# A minibinder against a LAGLIDADG domain protein

The target is a homing endonuclease LAGLIDADG domain-containing protein from the TACK group of archaea, possibly just one domain of it.

Target sequence: MKKFSVLDAKKVLYSILNGELDRKKGLEKLASIKTKNKVLKGYIFGVTSILDKKYKRYSFNVDNANLKDLKRLEKIMSELGNNRFLSDFEKGYFLSWKDYLQYILRKLGRGIYNQ

Starting binder, 75 residues in three helices: MSEEEIDKKKLEEFLEELKKYRKKLEEKLKEELSEEEIEEKISKKMILLTMLFLHYLYGNKFGINKKEVIEEIEN

Predicted starting complex, target first:
């Protein structure tokens, strides 16, 4: 039996965002994962902060961000997700936000929006 | 200096200070909590401090619940 990985958690996040997996079921699945992998623990916490209103204090509101700001924030999250000064838990959290922002940017990149 | 280069410099300066604060917080908490409880509690505070820093760095270009973030850092 293969261990649950950060890549598996990313697939759950994207499945929820694509509407392919029920949000509550996906969050329950992630919450049930028992692991010593601190990057994975942080990643799951980050996904929870993205999707669960109870964890909104750990969340960025990007609903009104323009394309330039989203790209800038994604780059910062990517750098934090690999930053030597941060713990593995913290890296996991920021990696989840990087993946979420990449999802948003990919959807926006399919169409050209002049505002 | 480009905005991107300024961002990276400011981020590095912030993270150096965050490292110092982490050590102080670890020393304060080590007699009250287990190693696992300390590590996760500290990491959540570091995330909140980083969120607050990013909010100030970029102004109001993205939102955080500033009041709840500060309260949770102090909890």
């Amino acid at each position: 039996m293969k261990k649950f990985s950060v890549l598996d958690a990313k697939k759950v996040l994207y499945s929820i965002l694509n509407g392919e997996l029920d949000r509550k079921k996906g969050l329950e699945k992630l919450a049930s994962i028992k692991t010593k992998n601190k990057v994975l623990k942080g990643y799951i916490f980050g996904v929870t902060s993205i999707l669960d209103k109870k964890y909104k204090r750990y969340s960025f509101n990007v609903d009104n961000a323009n394309l330039k700001d989203l790209k800038r924030l994604e780059k910062i999250m990517s750098e934090l997700g690999n930053n030597r000064f941060l713990s593995d838990f913290e890296k996991g959290y920021f990696l989840s936000w990087k993946d979420y922002l990449q999802y948003i940017l990919r959807k926006l990149g399919r169409g050209i929006y002049n505002q | 200096m480009s905005e991107e280069e300024i961002d990276k410099k400011k981020l590095e300066e912030f993270l150096e200070e965050l490292k110092k604060y982490r050590k102080k917080l670890e020393e304060k908490l080590k007699e009250e909590l287990s190693e696992e409880e300390i590590e996760e509690k500290i990491s959540k505070k570091m995330i909140l401090l980083t969120m607050l820093f990013l909010h100030y760095l970029y102004g109001n270009k993205f939102g955080i619940n500033k009041k709840e973030v500060i309260e949770e850092i102090e909890n």

The site spans several target helices and two loop stretches, one around Tyr58 and Phe60, the other around Phe85 and Leu86. Structures and outcomes alike come from computation, with nothing measured at the bench. Each round makes several replacements in the current lead, initially the starting binder.

## Helices 1 and 2 and the neighboring loop

Round 1 makes K8R/K19D/T50I, and predicted binding improves. On helix 1, Arg8 forms a salt bridge with the target's Glu79, which lysine hardly reached, while Asp19 keeps the contact with target Phe85. On helix 2, Ile50 trades the target's Leu80 for Leu86 and retains Phe94, plausibly suiting these greasy neighbors better than threonine. Three salt bridges disappear elsewhere, but the set becomes the current lead.

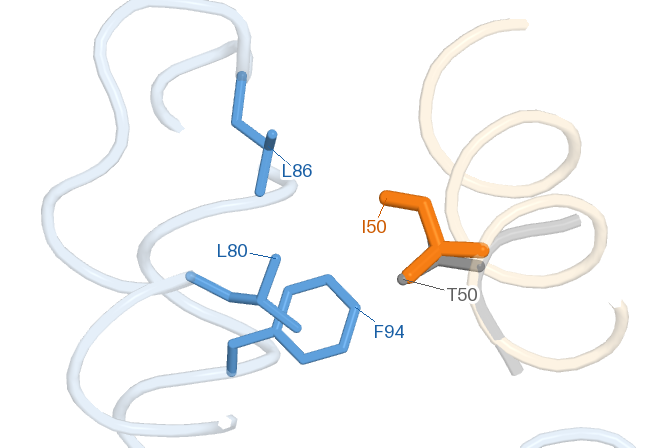
T50I beside target Leu80, Leu86 and Phe94, with the old side chain gray, the new one orange and target residues blue. Throughout, dashed lines are the polar contacts of just the one model drawn; a bond that most other predictions lack is treated as absent in the text.

With E16K/E40I/M51R/E74K in round 2, the modelled complex seems much more loosely bound. Binder positions 16 and 40 keep their partners, and 74 has none. Met51 lay against the target's Tyr58, Ser59 and Phe60; arginine adds backbone hydrogen bonds there but brings a charge among aromatic rings, a possible cost. The binder's Gly63 also loses its backbone hydrogen bond to target Asn61.

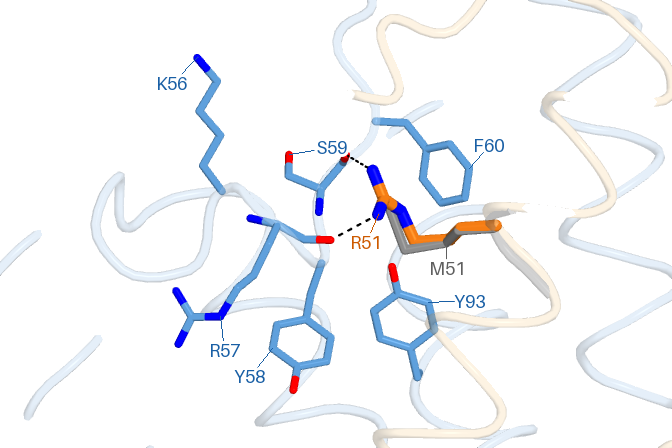
M51R with target residues Lys56 through Phe60 and Tyr93.

Round 3, L11I/M51E/K61P/F62I, sends predicted binding downward. Glu51 hydrogen-bonds to the target's Tyr93 but leaves Tyr58 and Ser59. In the binder's loop, Phe62 covered target Asp69, Arg72, Leu73 and Ile76, whereas the smaller isoleucine reaches only Phe60 and Leu73. Those losses may outweigh Ile11 settling against target Ile76 and Pro61 removing a charge near target Arg72.

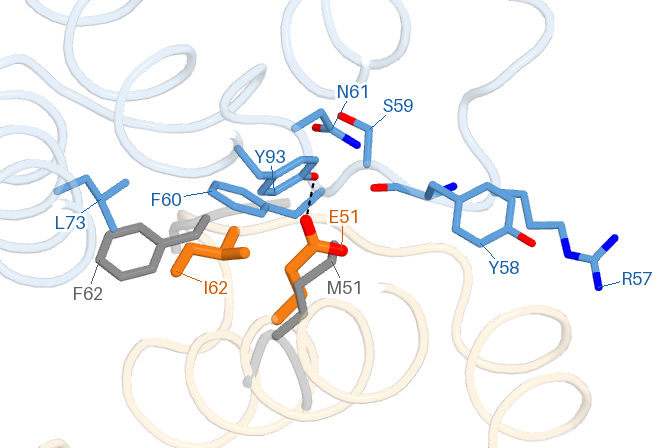
M51E and F62I among target Tyr58, Phe60, Leu73 and Tyr93.

## Around the rim

Given E3Q/E16K/N65D/K67E in round 4, the variant is expected to roughly equal the current lead. Binder positions 3 and 67 make no lasting target contact, and Lys16 rests on the target's Phe85 as glutamate did. Asp65 gains a salt bridge to target Lys56, with no evident net benefit, so the set is not kept.

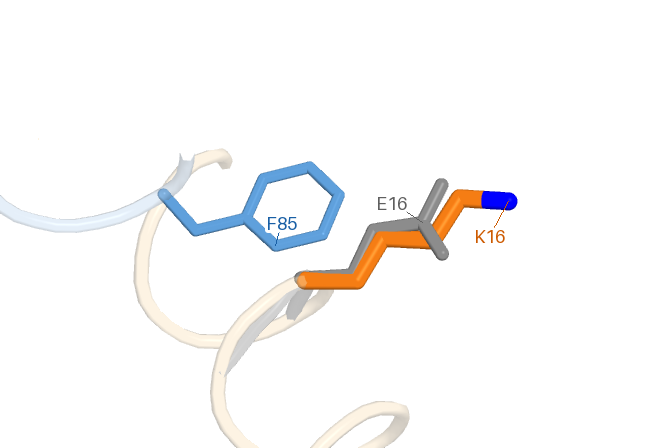
E16K next to target Phe85.

My read on round 5, E13K/E16K/I38V/H55W, is a probable gain in predicted affinity. Only Lys16 steadily touches the target, again at Phe85, and that replacement was also in the previous, neutral set. The contacts do not explain the gain. All four replacements pass into the current lead.

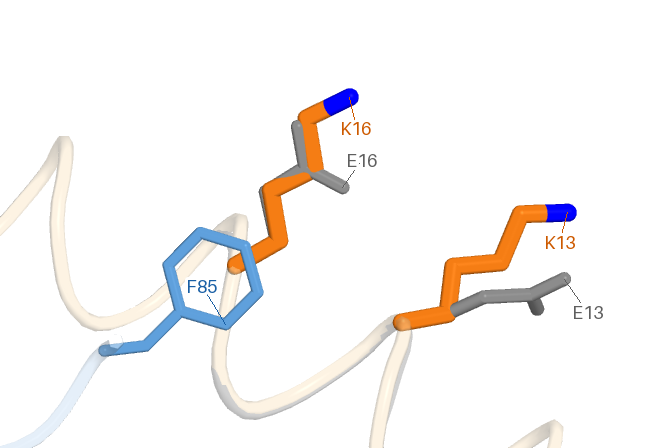
E16K and E13K with target Phe85.

## The hydrophobic face and its borders

Round 6 brings E4P/L15V/E36R/I50L, and predicted binding weakens. Shortening the binder's Leu15 to valine loses the target's Leu80, while Leu50 keeps isoleucine's partners. Pro4 and Arg36 give up salt bridges to target Arg72 and Lys41, although binder Glu40 picks up the latter. Both packing and charge pairing may suffer.

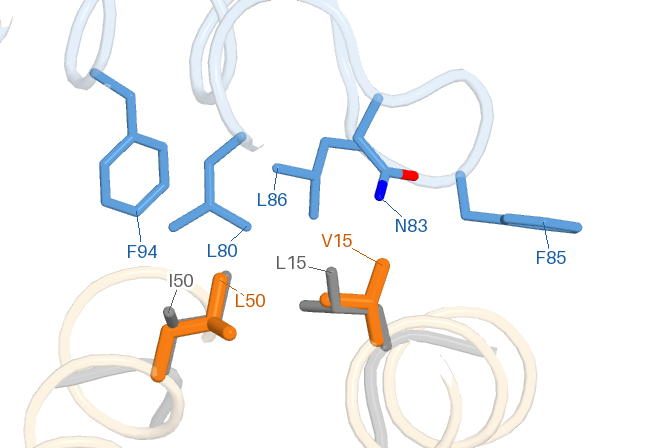
L15V and I50L near target Leu80, Phe85, Leu86 and Phe94.

With E12D/E39Q/M46L/L54F in round 7, the modelled complex seems looser. The shorter Asp12 loses a hydrogen bond to the target's Asn83, Gln39 loses a salt bridge to target Lys38, and Leu46 stays against target Glu90. Phe54 adds target Leu80 to leucine's contacts, but the binder's Leu15 and Ile50 both leave target Leu86, perhaps because the ring shifts the fit.

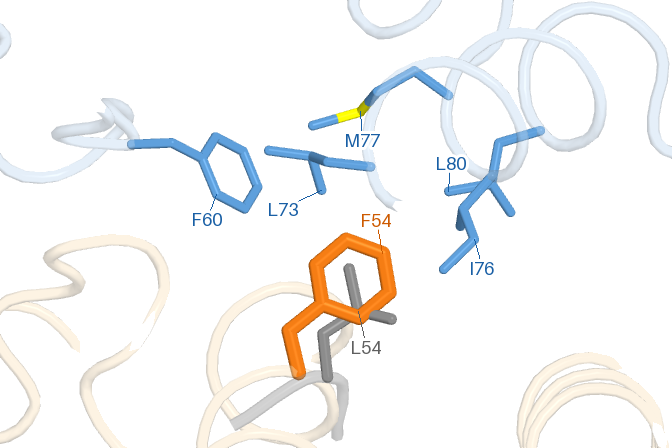
L54F facing target Phe60, Ile76 and Leu80.

For E4Q/D19N/I47Y/F62T, round 8, the predicted direction is steeply downward. The binder's Ile47 sat against target Phe89, Glu90 and Tyr93; the bulkier tyrosine keeps Tyr93 but otherwise meets Phe45 and Tyr58. Thr62 only grazes the target, the second smaller side chain here to shed phenylalanine's broad coverage. Gln4 drops the bridge to target Arg72, while Asn19 stays on target Phe85.

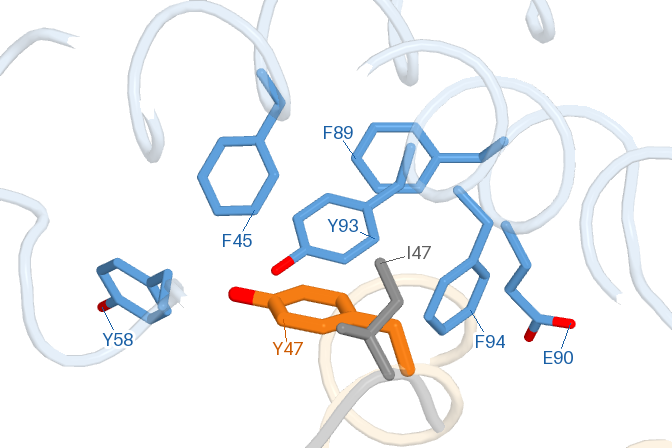
I47Y among target Phe45, Tyr58, Phe89 and Tyr93.

Round 9's E3Q/F53Q/K67E is expected to bind about as well as the current lead, which stays in place. None of these binder positions holds a steady target contact before or after, consistent with so little effect.

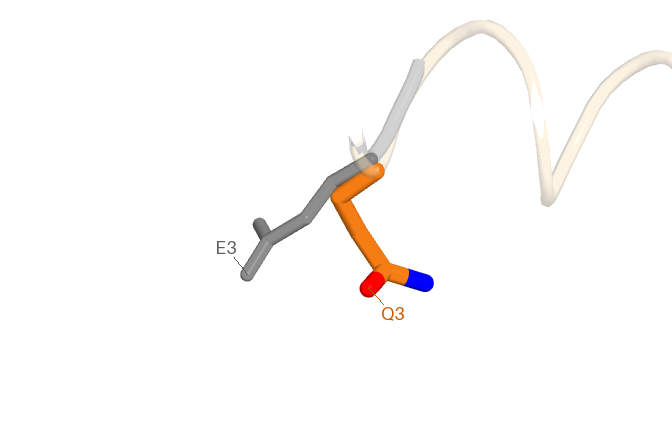
E3Q, with no target residue near enough to draw.

I read round 10, L15F/E40R/M51L, as a probable loss in predicted affinity. Phe15 adds contact with the target's Asn83, but binder Glu12 loses its hold on Asn83 and Phe85, possibly crowded out. Arg40 leaves target Phe89. Leu51 is uncharged yet loses target Ser59, hinting that methionine's shape matters as well as its hydrophobicity.

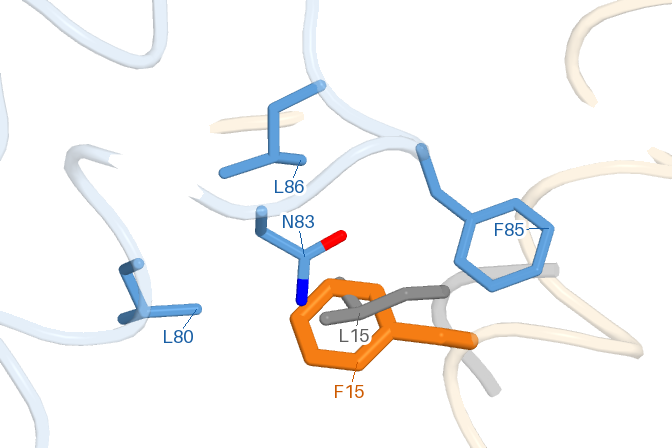
L15F against target Leu80, Asn83, Phe85 and Leu86.

## Contacts around the target's Tyr58 and Phe60

Round 11 introduces D7N/K24E/K44P/E74K, and predicted binding improves. Only position 44, on helix 2, touches the target: proline keeps Phe45 and Tyr58 and releases Phe89. Binder Ser43 loses two hydrogen bonds, while binder Glu35 and Glu39 gain salt bridges to target Lys38 and Lys41. Proline may reseat the helix, though its effect is not isolated. This becomes the current lead.

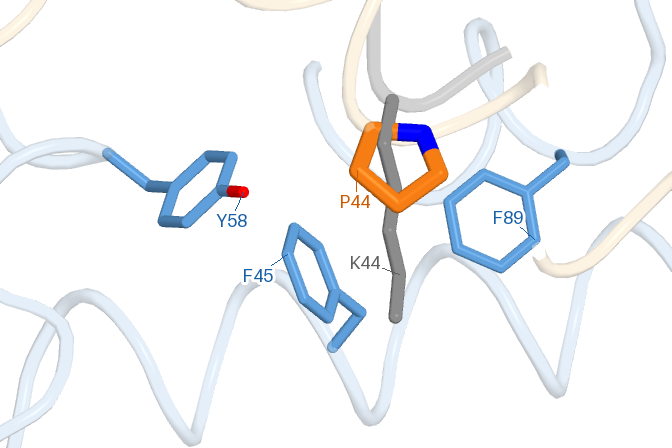
K44P beside target Phe45, Tyr58 and Phe89.

With R22N/M51F/I64G/E68S in round 12, the modelled complex seems far looser. The binder's Arg22 paired with target Glu90 and hydrogen-bonded to the backbone of target Phe85; asparagine, short and neutral, does neither. Phe51 loses the target's Tyr58, and Gly64 has no side chain to cover target Phe60. Position 68 remains marginal. Several anchors go together, so none can be singled out.

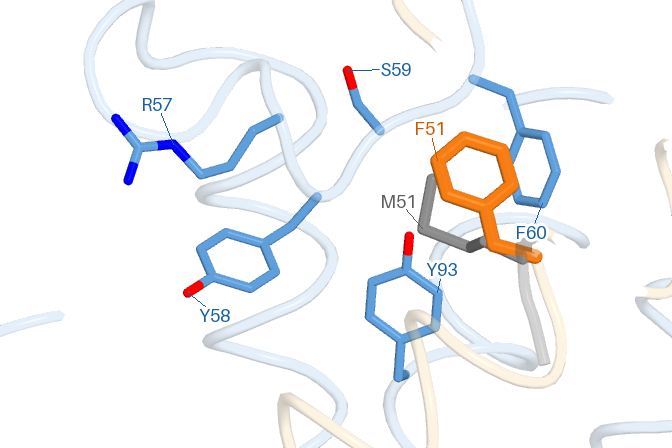
M51F with target Tyr58, Ser59 and Phe60.

Round 13, L11W/D19A/Y58W/E72Q, moves predicted binding downward. On helix 3, the binder's Glu72 formed a salt bridge with target Arg57 and a hydrogen bond with target Tyr58. Glutamine keeps hold of Arg57 only, without the charge pairing, a plausible cost. Binder Ala19 and Trp58 retain their partners, and Trp11 gains target Leu80.

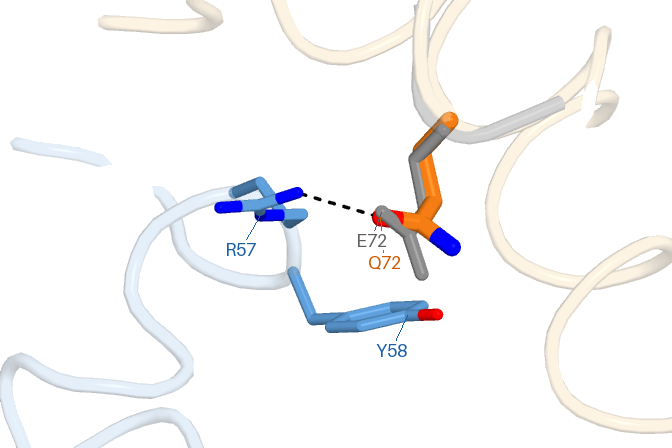
E72Q opposite target Arg57 and Tyr58.

Given R22S/E39Y/L54W/E68V in round 14, the variant is expected to fall far short of the current lead. Ser22, like asparagine, loses arginine's whole network. Tyr39 exchanges bridges to the target's Lys38 and Lys41 for contact with Phe89, and Val68 meets target Arg57. Trp54 reaches beyond target Phe60 to Leu73, Ile76 and Met77, but binder Leu15 again loses contacts, suggesting that bulk at 54 displaces helix 1.

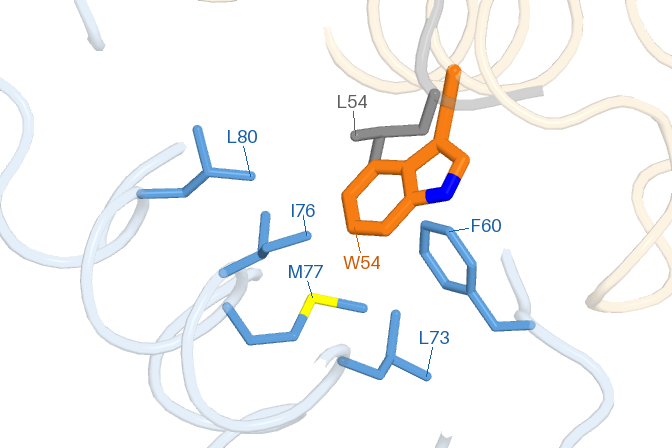
L54W among target Phe60, Leu73, Ile76 and Met77.

My read on round 15, E39Q/I47Y/L48Q, is a large drop in predicted affinity. Gln39 cannot form the salt bridges to target Lys38 and Lys41, and Tyr47 again loses target Phe89. Gln48 stays on the target's Tyr58 and adds a hydrogen bond to its Arg57 backbone. Both sets containing I47Y fare badly, suggesting that this spot is too tight for a ring.

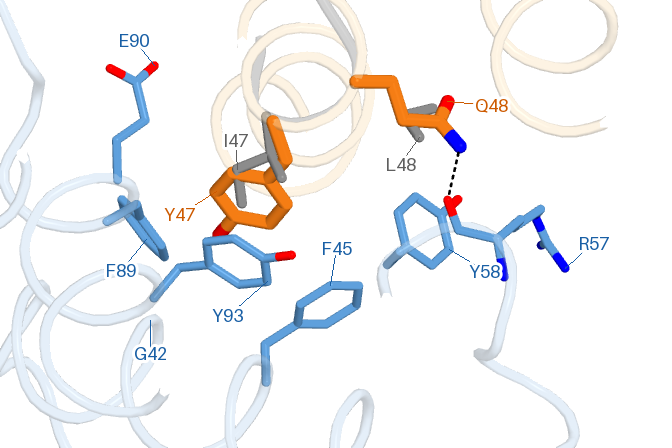
I47Y and L48Q near target Phe45, Arg57, Tyr58, Phe89 and Tyr93.

## The charged edges

Round 16 makes R8M/K16F/E36Q/E68M, and predicted binding is essentially unchanged, so the current lead stands. Met8 loses the bridge to target Glu79 but also the repulsion near target Lys75, and Gln36 lets go of target Lys41. Phe16 stays on target Phe85, while Met68 lies along target Lys56 and Arg57. These gains and losses may cancel.

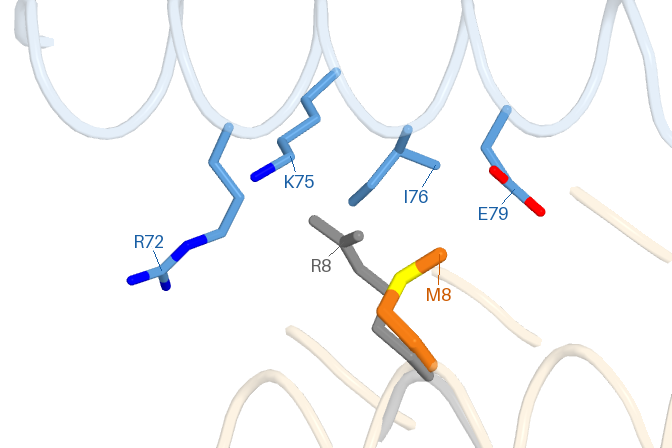
R8M with target Arg72, Lys75, Ile76 and Glu79.

## What the target asks of a binder

The best design comes from round 11 and also carries the replacements of rounds 1 and 5. It is predicted to bind far better than the start, with a confidently modelled interface.

Final sequence: MSEEEINRKKLEKFLKELDKYRKELEEKLKEELSEEEVEEKISPKMILLIMLFLWYLYGNKFGINKKEVIEEIKN

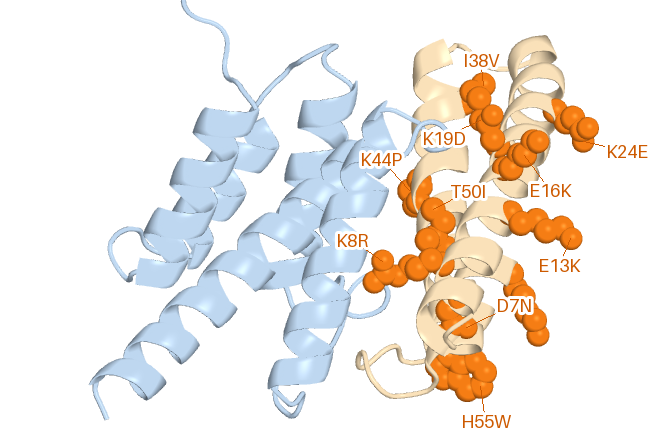
The final complex, with the target pale blue, the binder pale orange and side chains that differ from the start as orange spheres.

Because replacements came in sets, preferences at single positions are inferences. The predictions favor an aliphatic core on the binder: Leu15 and Ile50 against the target's Leu86 and its neighbors, Ile47 among its Phe45, Phe89 and Tyr93, Met51 along its Tyr58 to Phe60 loop, and Leu54 on its Phe60. Compact Pro44 is accommodated beside this core, while loop position 62 appears to need a large aromatic.

Around the core, they favor long charged side chains: Arg22 for target Glu90, Glu39 for target Lys38 and Lys41, and Glu72 for target Arg57. Binder positions 3, 16 and 67 look tolerant. They argue against rings at 15, 47 and 54, replacing Met51, shrinking 22 or 62, and neutralizing 39 or 72, even when the new side chain offers extra contacts.